# Reading a minibinder interface on a PC4 domain protein

Our target is a transcriptional coactivator p15 (PC4) C-terminal domain-containing protein from Eubacteriales: MTERVGEIRFEITEQIGVIKPYPSGWNRELNLVSWNGTSAKYDIRDWSADHDHMSRGLTFHPSEMRKILSLLSDRDV

We start from this 87-residue minibinder: SLKELVEEVKEIFSVQQLAMMLMEALGDSEKAAEASKKAEKLISKIESGEAYDPEDQYYAKSGFIKAILEGDEKLAKKFLELAKKLQ

Folding the sequences together gives this model.
């Protein structure tokens, strides 16, 4: 879903997975998201079930996500 | 002061979230009315001590935006404090 010039825009280009469901129907999700037409980045945040509403979240370039995976590789998670 | 309010808003909103919520509040009356209804219920829910859900934080912020747009400073402060507690 995108909107026109002068507004904040996003598009979920790939739904990767639900990290945690909540009783309200909101989910903590990992997705690929394009902000303002830029290349898609990994995105972790909470979304309403219809993706009409979002929480604050964090975005990660692919290199940052690879670093996260590397940092976790030796941990018991 | 306005400067203090801006800093508090930046504490609880991302730019993306604030922009999306403002666009909805100003541009979609049906969604805005539904959000207002949920924000009103939130005050009662928090007094009961229910567990955090991201929907609760969302509608505390929605209530803040509506109160600001209506010029209701008392209600805006109430929702702002609620949103801070739910973070």
């Amino acid at each position: 879903m995108t909107e026109r010039v002068g507004e904040i825009r996003f598009e979920i280009t790939e739904q990767i997975g639900v990290i945690k469901p909540y009783p309200s129907g909101w989910n903590r999700e990992l997705n690929l998201v394009s902000w303002n037409g830029t290349s898609a980045k990994y995105d972790i945040r909470d979304w309403s079930a219809d993706h009409d509403h979002m929480s604050r979240g964090l975005t990660f370039h692919p290199s940052e996500m690879r670093k996260i995976l590397s940092l976790l590789s030796d941990r018991d998670v | 002061s306005l400067k203090e309010l801006v800093e508090e808003v930046k504490e609880i909103f991302s730019v993306q979230q604030l922009a999306m919520m403002l666009m909805e509040a100003l541009g979609d009356s049906e969604k805005a009315a539904e959000a207002s209804k949920k924000a009103e219920k939130l005050i009662s829910k928090i007094e009961s001590g229910e567990a955090y859900d991201p929907e609760d934080q969302y509608y505390a912020k929605s209530g803040f935006i509506k109160a600001i747009l209506e010029g209701d400073e008392k209600l805006a402060k109430k929702f702002l404090e609620l949103a801070k507690k739910l973070q």

The site spans target strands, including F10, Y22, W26, W35, R45 and D46, and loops, including I8 and the stretch from D52 to G57. The binder meets it mainly with helices 2 and 4. Every structure and binding outcome here is computed, not measured. Each candidate is compared with the template, the best design so far.

## 1. F13→Y

We begin with F13→Y, and the predicted effect is strongly negative. Binder F13 lies in the loop before helix 2 and only grazes target R56. Adding a hydroxyl leaves no reliable pose, which so faint a contact does not explain.

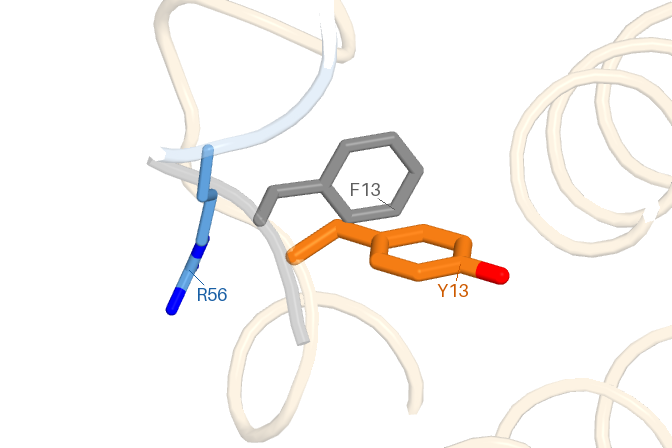
F13→Y beside target R56, with the old side chain in gray, the new in orange and target residues in blue. Dashes in these pictures mark polar contacts in a single prediction; the text counts only contacts that most of the models share.

## 2. F13→V and Y58→F

Together, F13→V and Y58→F are expected to hurt badly. Valine shrinks the loop residue, while phenylalanine removes the hydroxyl from a helix 4 ring resting on target W26 and H53. The complex becomes uncertain, and either mutation could be responsible.

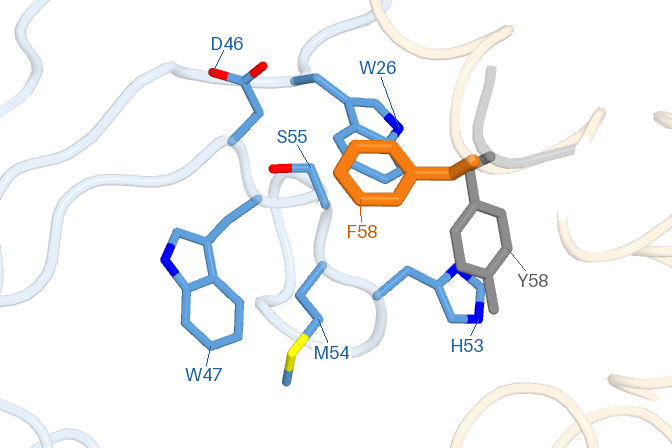
Y58→F laid onto the earlier pose, near target W26, D46 and H53.

## 3. E11→D and E24→W

For E11→D with E24→W, the predicted effect is negative. Binder E11, in helix 1, makes a backbone hydrogen bond with target R56, and binder E24, in helix 2, hydrogen-bonds to target H53. Tryptophan cannot replace that acceptor, but with both changed and no dependable pose, the cause stays open.

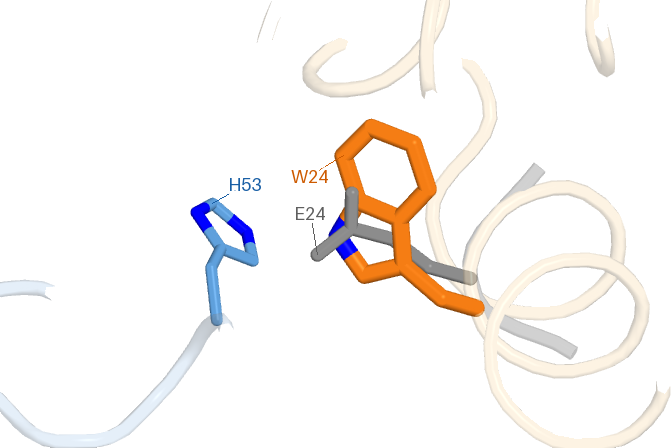
E24→W laid onto the earlier pose, beside target H53.

## 4. P54→M and Y58→L

Next come P54→M and Y58→L, with a large negative predicted effect. In helix 4, the binder's proline nestles against target Y22, W26 and D46, and its tyrosine against target W26 and H53. No convincing pose remains. Perhaps flexible chains fit this aromatic patch less well than rings.

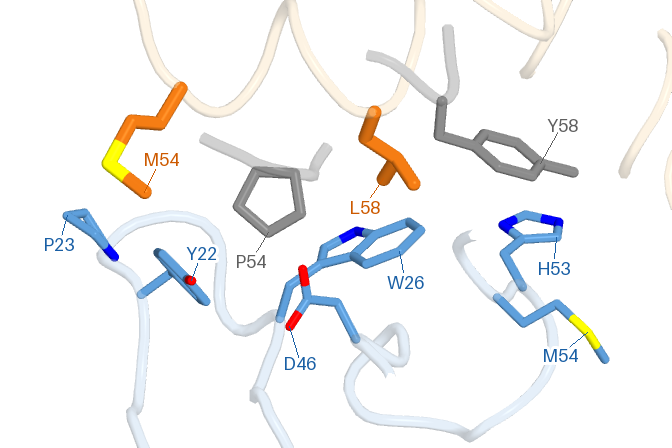
P54→M and Y58→L laid onto the earlier pose, near target Y22, W26, D46 and H53.

## 5. E24→L

On its own, E24→L is expected to hurt severely. Leucine cannot hydrogen-bond to target H53, and the binder no longer settles into a clear position. Losing that polar partner is a plausible cause.

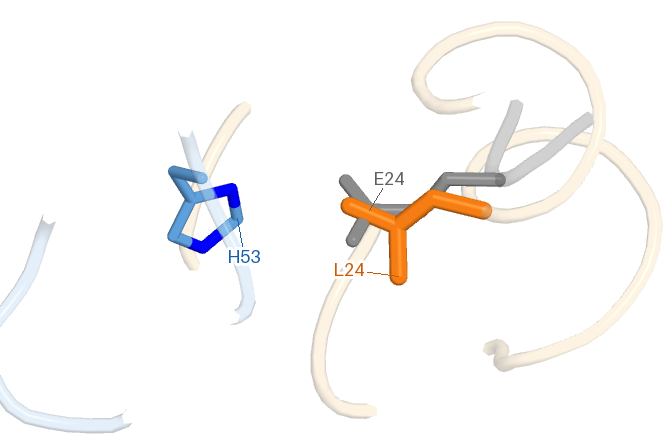
E24→L beside target H53.

## 6. Q16→R and S29→P

With Q16→R and S29→P, the predicted effect is positive. Binder Q16, in helix 2, lies against target I8 and W35. Arginine keeps only the W35 contact and approaches the like-charged target R45. Binder position 29, in helix 3, has no stable contact either way. These contacts do not explain the gain. Both mutations enter the template.

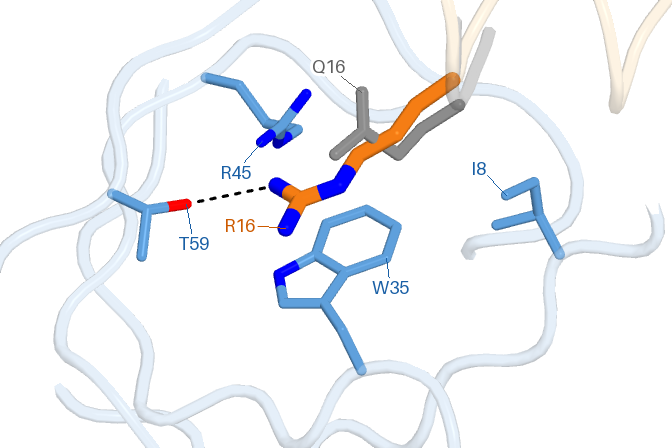
Q16→R among target I8, W35, R45 and T59.

## 7. S14→E

S14→E is expected to hurt a great deal. The binder's loop serine just brushes target R56. An acid might seem suited to nearby arginines, yet glutamate yields no trustworthy pose.

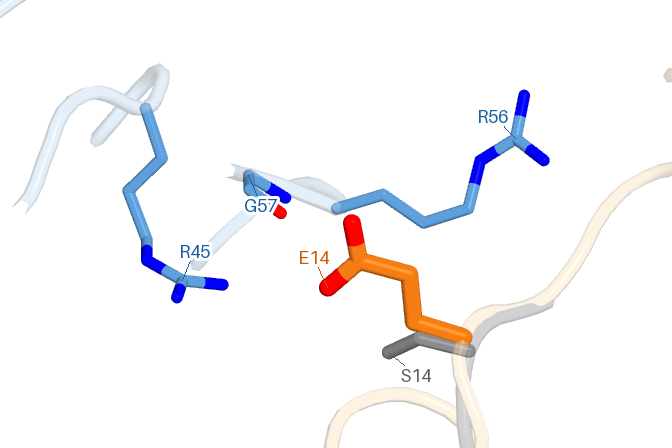
S14→E laid onto the earlier pose, near target R45, R56 and G57.

## 8. S14→D and I46→V

The pair S14→D and I46→V is expected to help. Binder D14 forms a salt bridge with target R45, lies against R56 and hydrogen-bonds to the G57 backbone. Nearby, binder R16 reaches target I8, and binder Q17 adds packing on target M54 and a hydrogen bond to the R56 backbone.

Binder loop position 46 stays out of steady contact. Aspartate, a carbon shorter than glutamate, may place its charge better, although it is not tested alone. We keep both mutations.

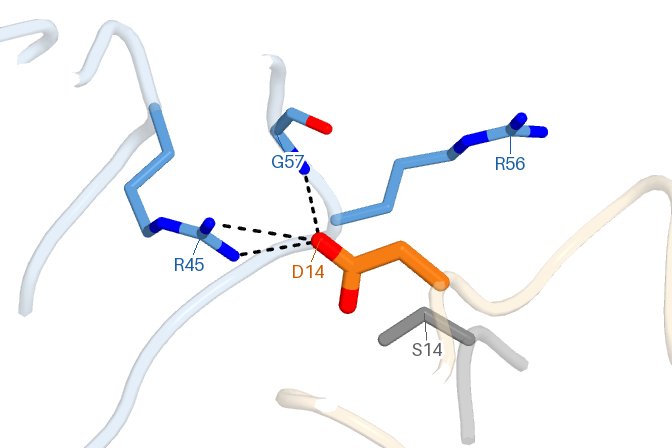
S14→D near target R45, R56 and G57.

## 9. I12→D and R16→T

The predicted effect of I12→D with R16→T is sharply negative. Binder I12, in helix 1, hardly meets target R56. Binder R16 now rests on target I8 and W35 and hydrogen-bonds to T59. The pose becomes unreliable: threonine may be too short, or aspartate may unsettle the helix.

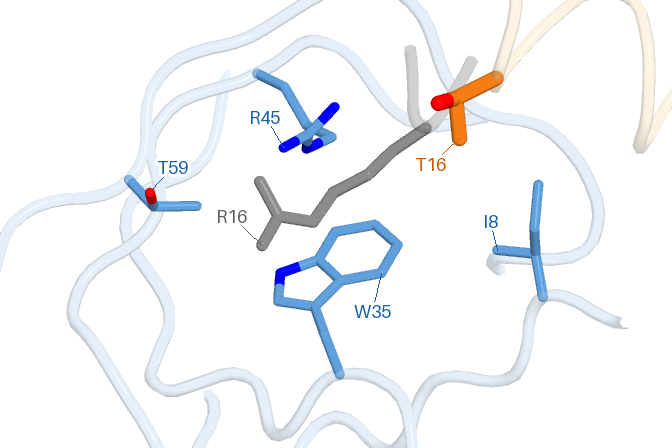
R16→T among target I8, W35, R45 and T59.

## 10. D14→S and P54→A

Combining D14→S with P54→A is expected to hurt considerably. Serine still touches target R56 but loses the R45 salt bridge and G57 hydrogen bond. Binder Q17 gives up its added contacts, and binder K61 nears the like-charged target R56. Alanine retains proline's partners, so suspicion falls on position 14, without clearing position 54.

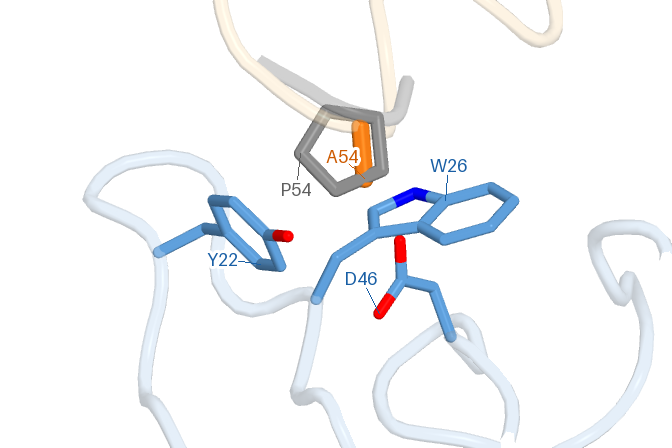
P54→A against target Y22, W26 and D46.

## 11. D14→L

For D14→L alone, the predicted effect is heavily negative. Leucine branches like aspartate but can neither pair with target R45 nor hydrogen-bond to G57, and no clear pose emerges. Given the glutamate result, both charge and length seem to matter.

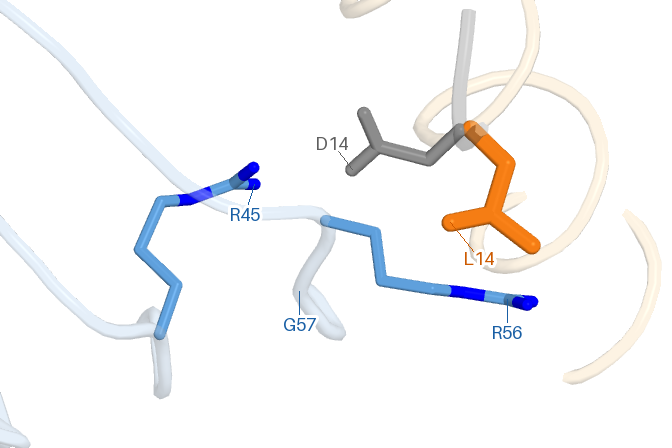
D14→L laid onto the earlier pose, near target R45, R56 and G57.

## 12. E24→A and K31→I

E24→A plus K31→I is expected to hurt. Alanine drops the hydrogen bond to target H53, and isoleucine, in helix 3, drops lysine's glancing contact with that histidine. Binder R16 also loses its bond to target T59, while binder K61 approaches target R56. This fits a role for E24 without isolating it.

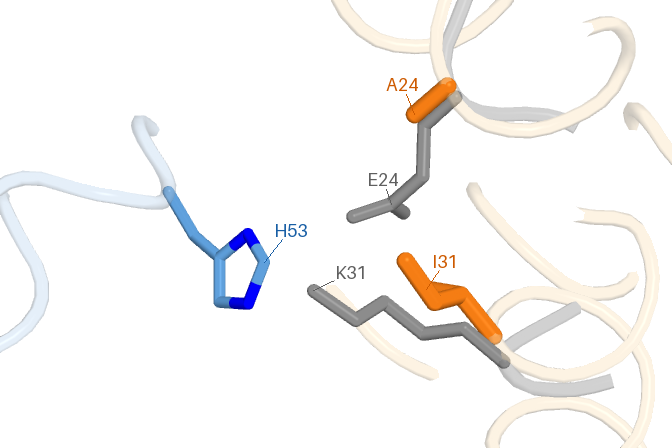
E24→A and K31→I near target H53.

## 13. F13→Y and D14→M

F13→Y with D14→M has a strongly negative predicted effect. Tyrosine returns beside target R56, and methionine removes the charge that pairs with target R45. No dependable pose results, and either loop mutation might suffice.

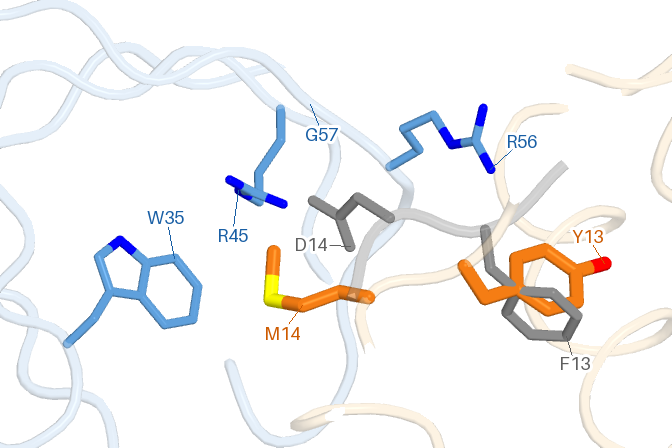
F13→Y and D14→M near target W35, R45, R56 and G57.

## 14. D56→K

The charge reversal D56→K is expected to help. Neither side chain at this helix 4 position keeps contact with the target. Elsewhere, binder Y52 settles against target D46, while binder D53 loses its hydrogen bonds to target S24. The benefit may be indirect, through a shift of that binder loop. K56 joins the template.

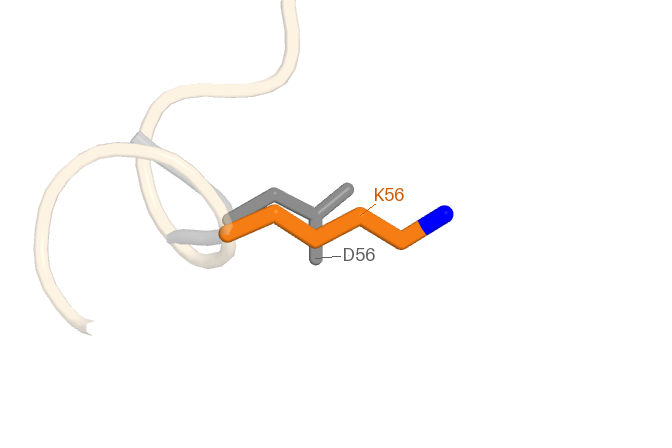
D56→K, with no target residue close enough to draw.

## 15. E55→D and Q87→H

When we make E55→D and Q87→H, the predicted effect is negative. In helix 4, aspartate keeps glutamate's packing on target S24 and W26 and adds a hydrogen bond to W26. At the binder's C-terminus, histidine turns a faint touch on target R56 into a hydrogen bond. These gains leave the decline unexplained.

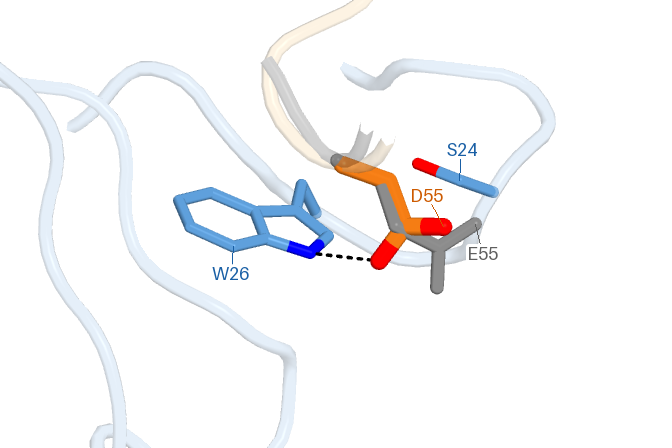
E55→D beside target S24 and W26.

## 16. V15→E and M23→Q

V15→E and M23→Q, both in helix 2, are expected to help. Binder position 15 makes no lasting contact before or after. Binder M23 lies against target E7 and I8; glutamine keeps the I8 packing and hydrogen-bonds to its backbone. That bond may contribute, even as binder E24 nears the like-charged target D52. Both mutations carry forward, with the credit unresolved.

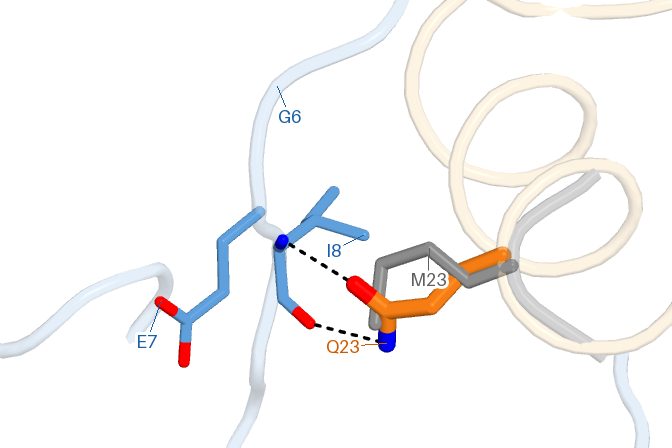
M23→Q beside target G6, E7 and I8.

## 17. Y58→F

Y58→F, now alone, has a positive predicted effect. The ring still rests on target W26 and H53, suggesting the hydroxyl is dispensable, while binder D14 loses its bond to target G57. The contacts offer no clear reason for the gain. We keep F58, and F13→V becomes the likelier culprit in candidate 2, though the template has since changed.

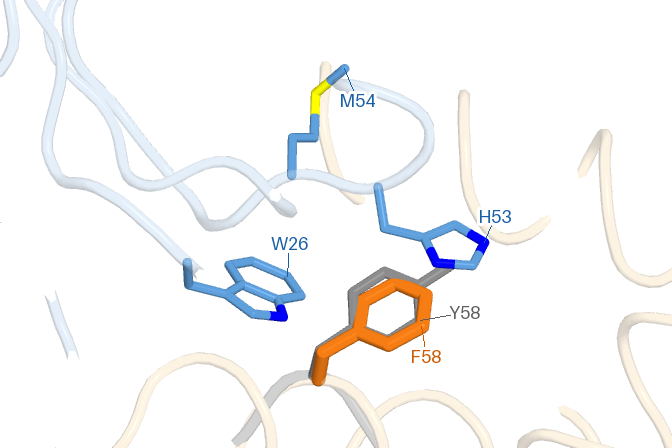
Y58→F beside target W26, H53 and M54.

## What this target wants

The best design overall is candidate 17: SLKELVEEVKEIFDERQLAMMLQEALGDPEKAAEASKKAEKLISKVESGEAYDPEKQFYAKSGFIKAILEGDEKLAKKFLELAKKLQ

It carries S14→D, V15→E, Q16→R, M23→Q, S29→P, I46→V, D56→K and Y58→F. Its modelled interface is confident, and it is predicted to bind far better than the starting design.

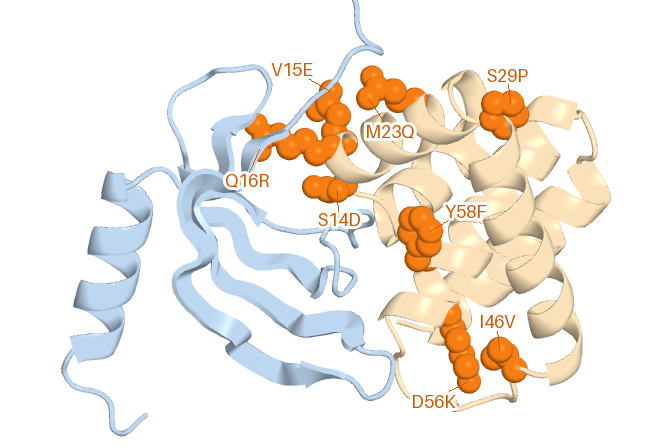
The final complex, with the target pale blue, the binder pale orange and side chains that differ from the start as orange spheres.

The predictions favor a short acid at binder position 14, facing target R45, and a long arginine at 16, across target I8 and W35. Along helix 2, they favor glutamine at 23 for the target I8 backbone and glutamate at 24 for target H53. Binder Q17, A19 and M20 complete that face, and K31 pairs with target D52, though Q17, A19 and M20 are never varied.

Around target Y22 and W26, the predictions favor binder P54, E55 and a plain aromatic ring at 58, with K56 outside the contact. Support is most direct for D14, E24, K56 and F58, where single mutations make the comparison.

They argue against replacing binder F13 with tyrosine or valine, putting glutamate or a hydrophobic chain at 14, and making 24 nonpolar. Extra hydrogen bonds alone do not ensure better predicted binding, and residues that scarcely touch the target can still matter.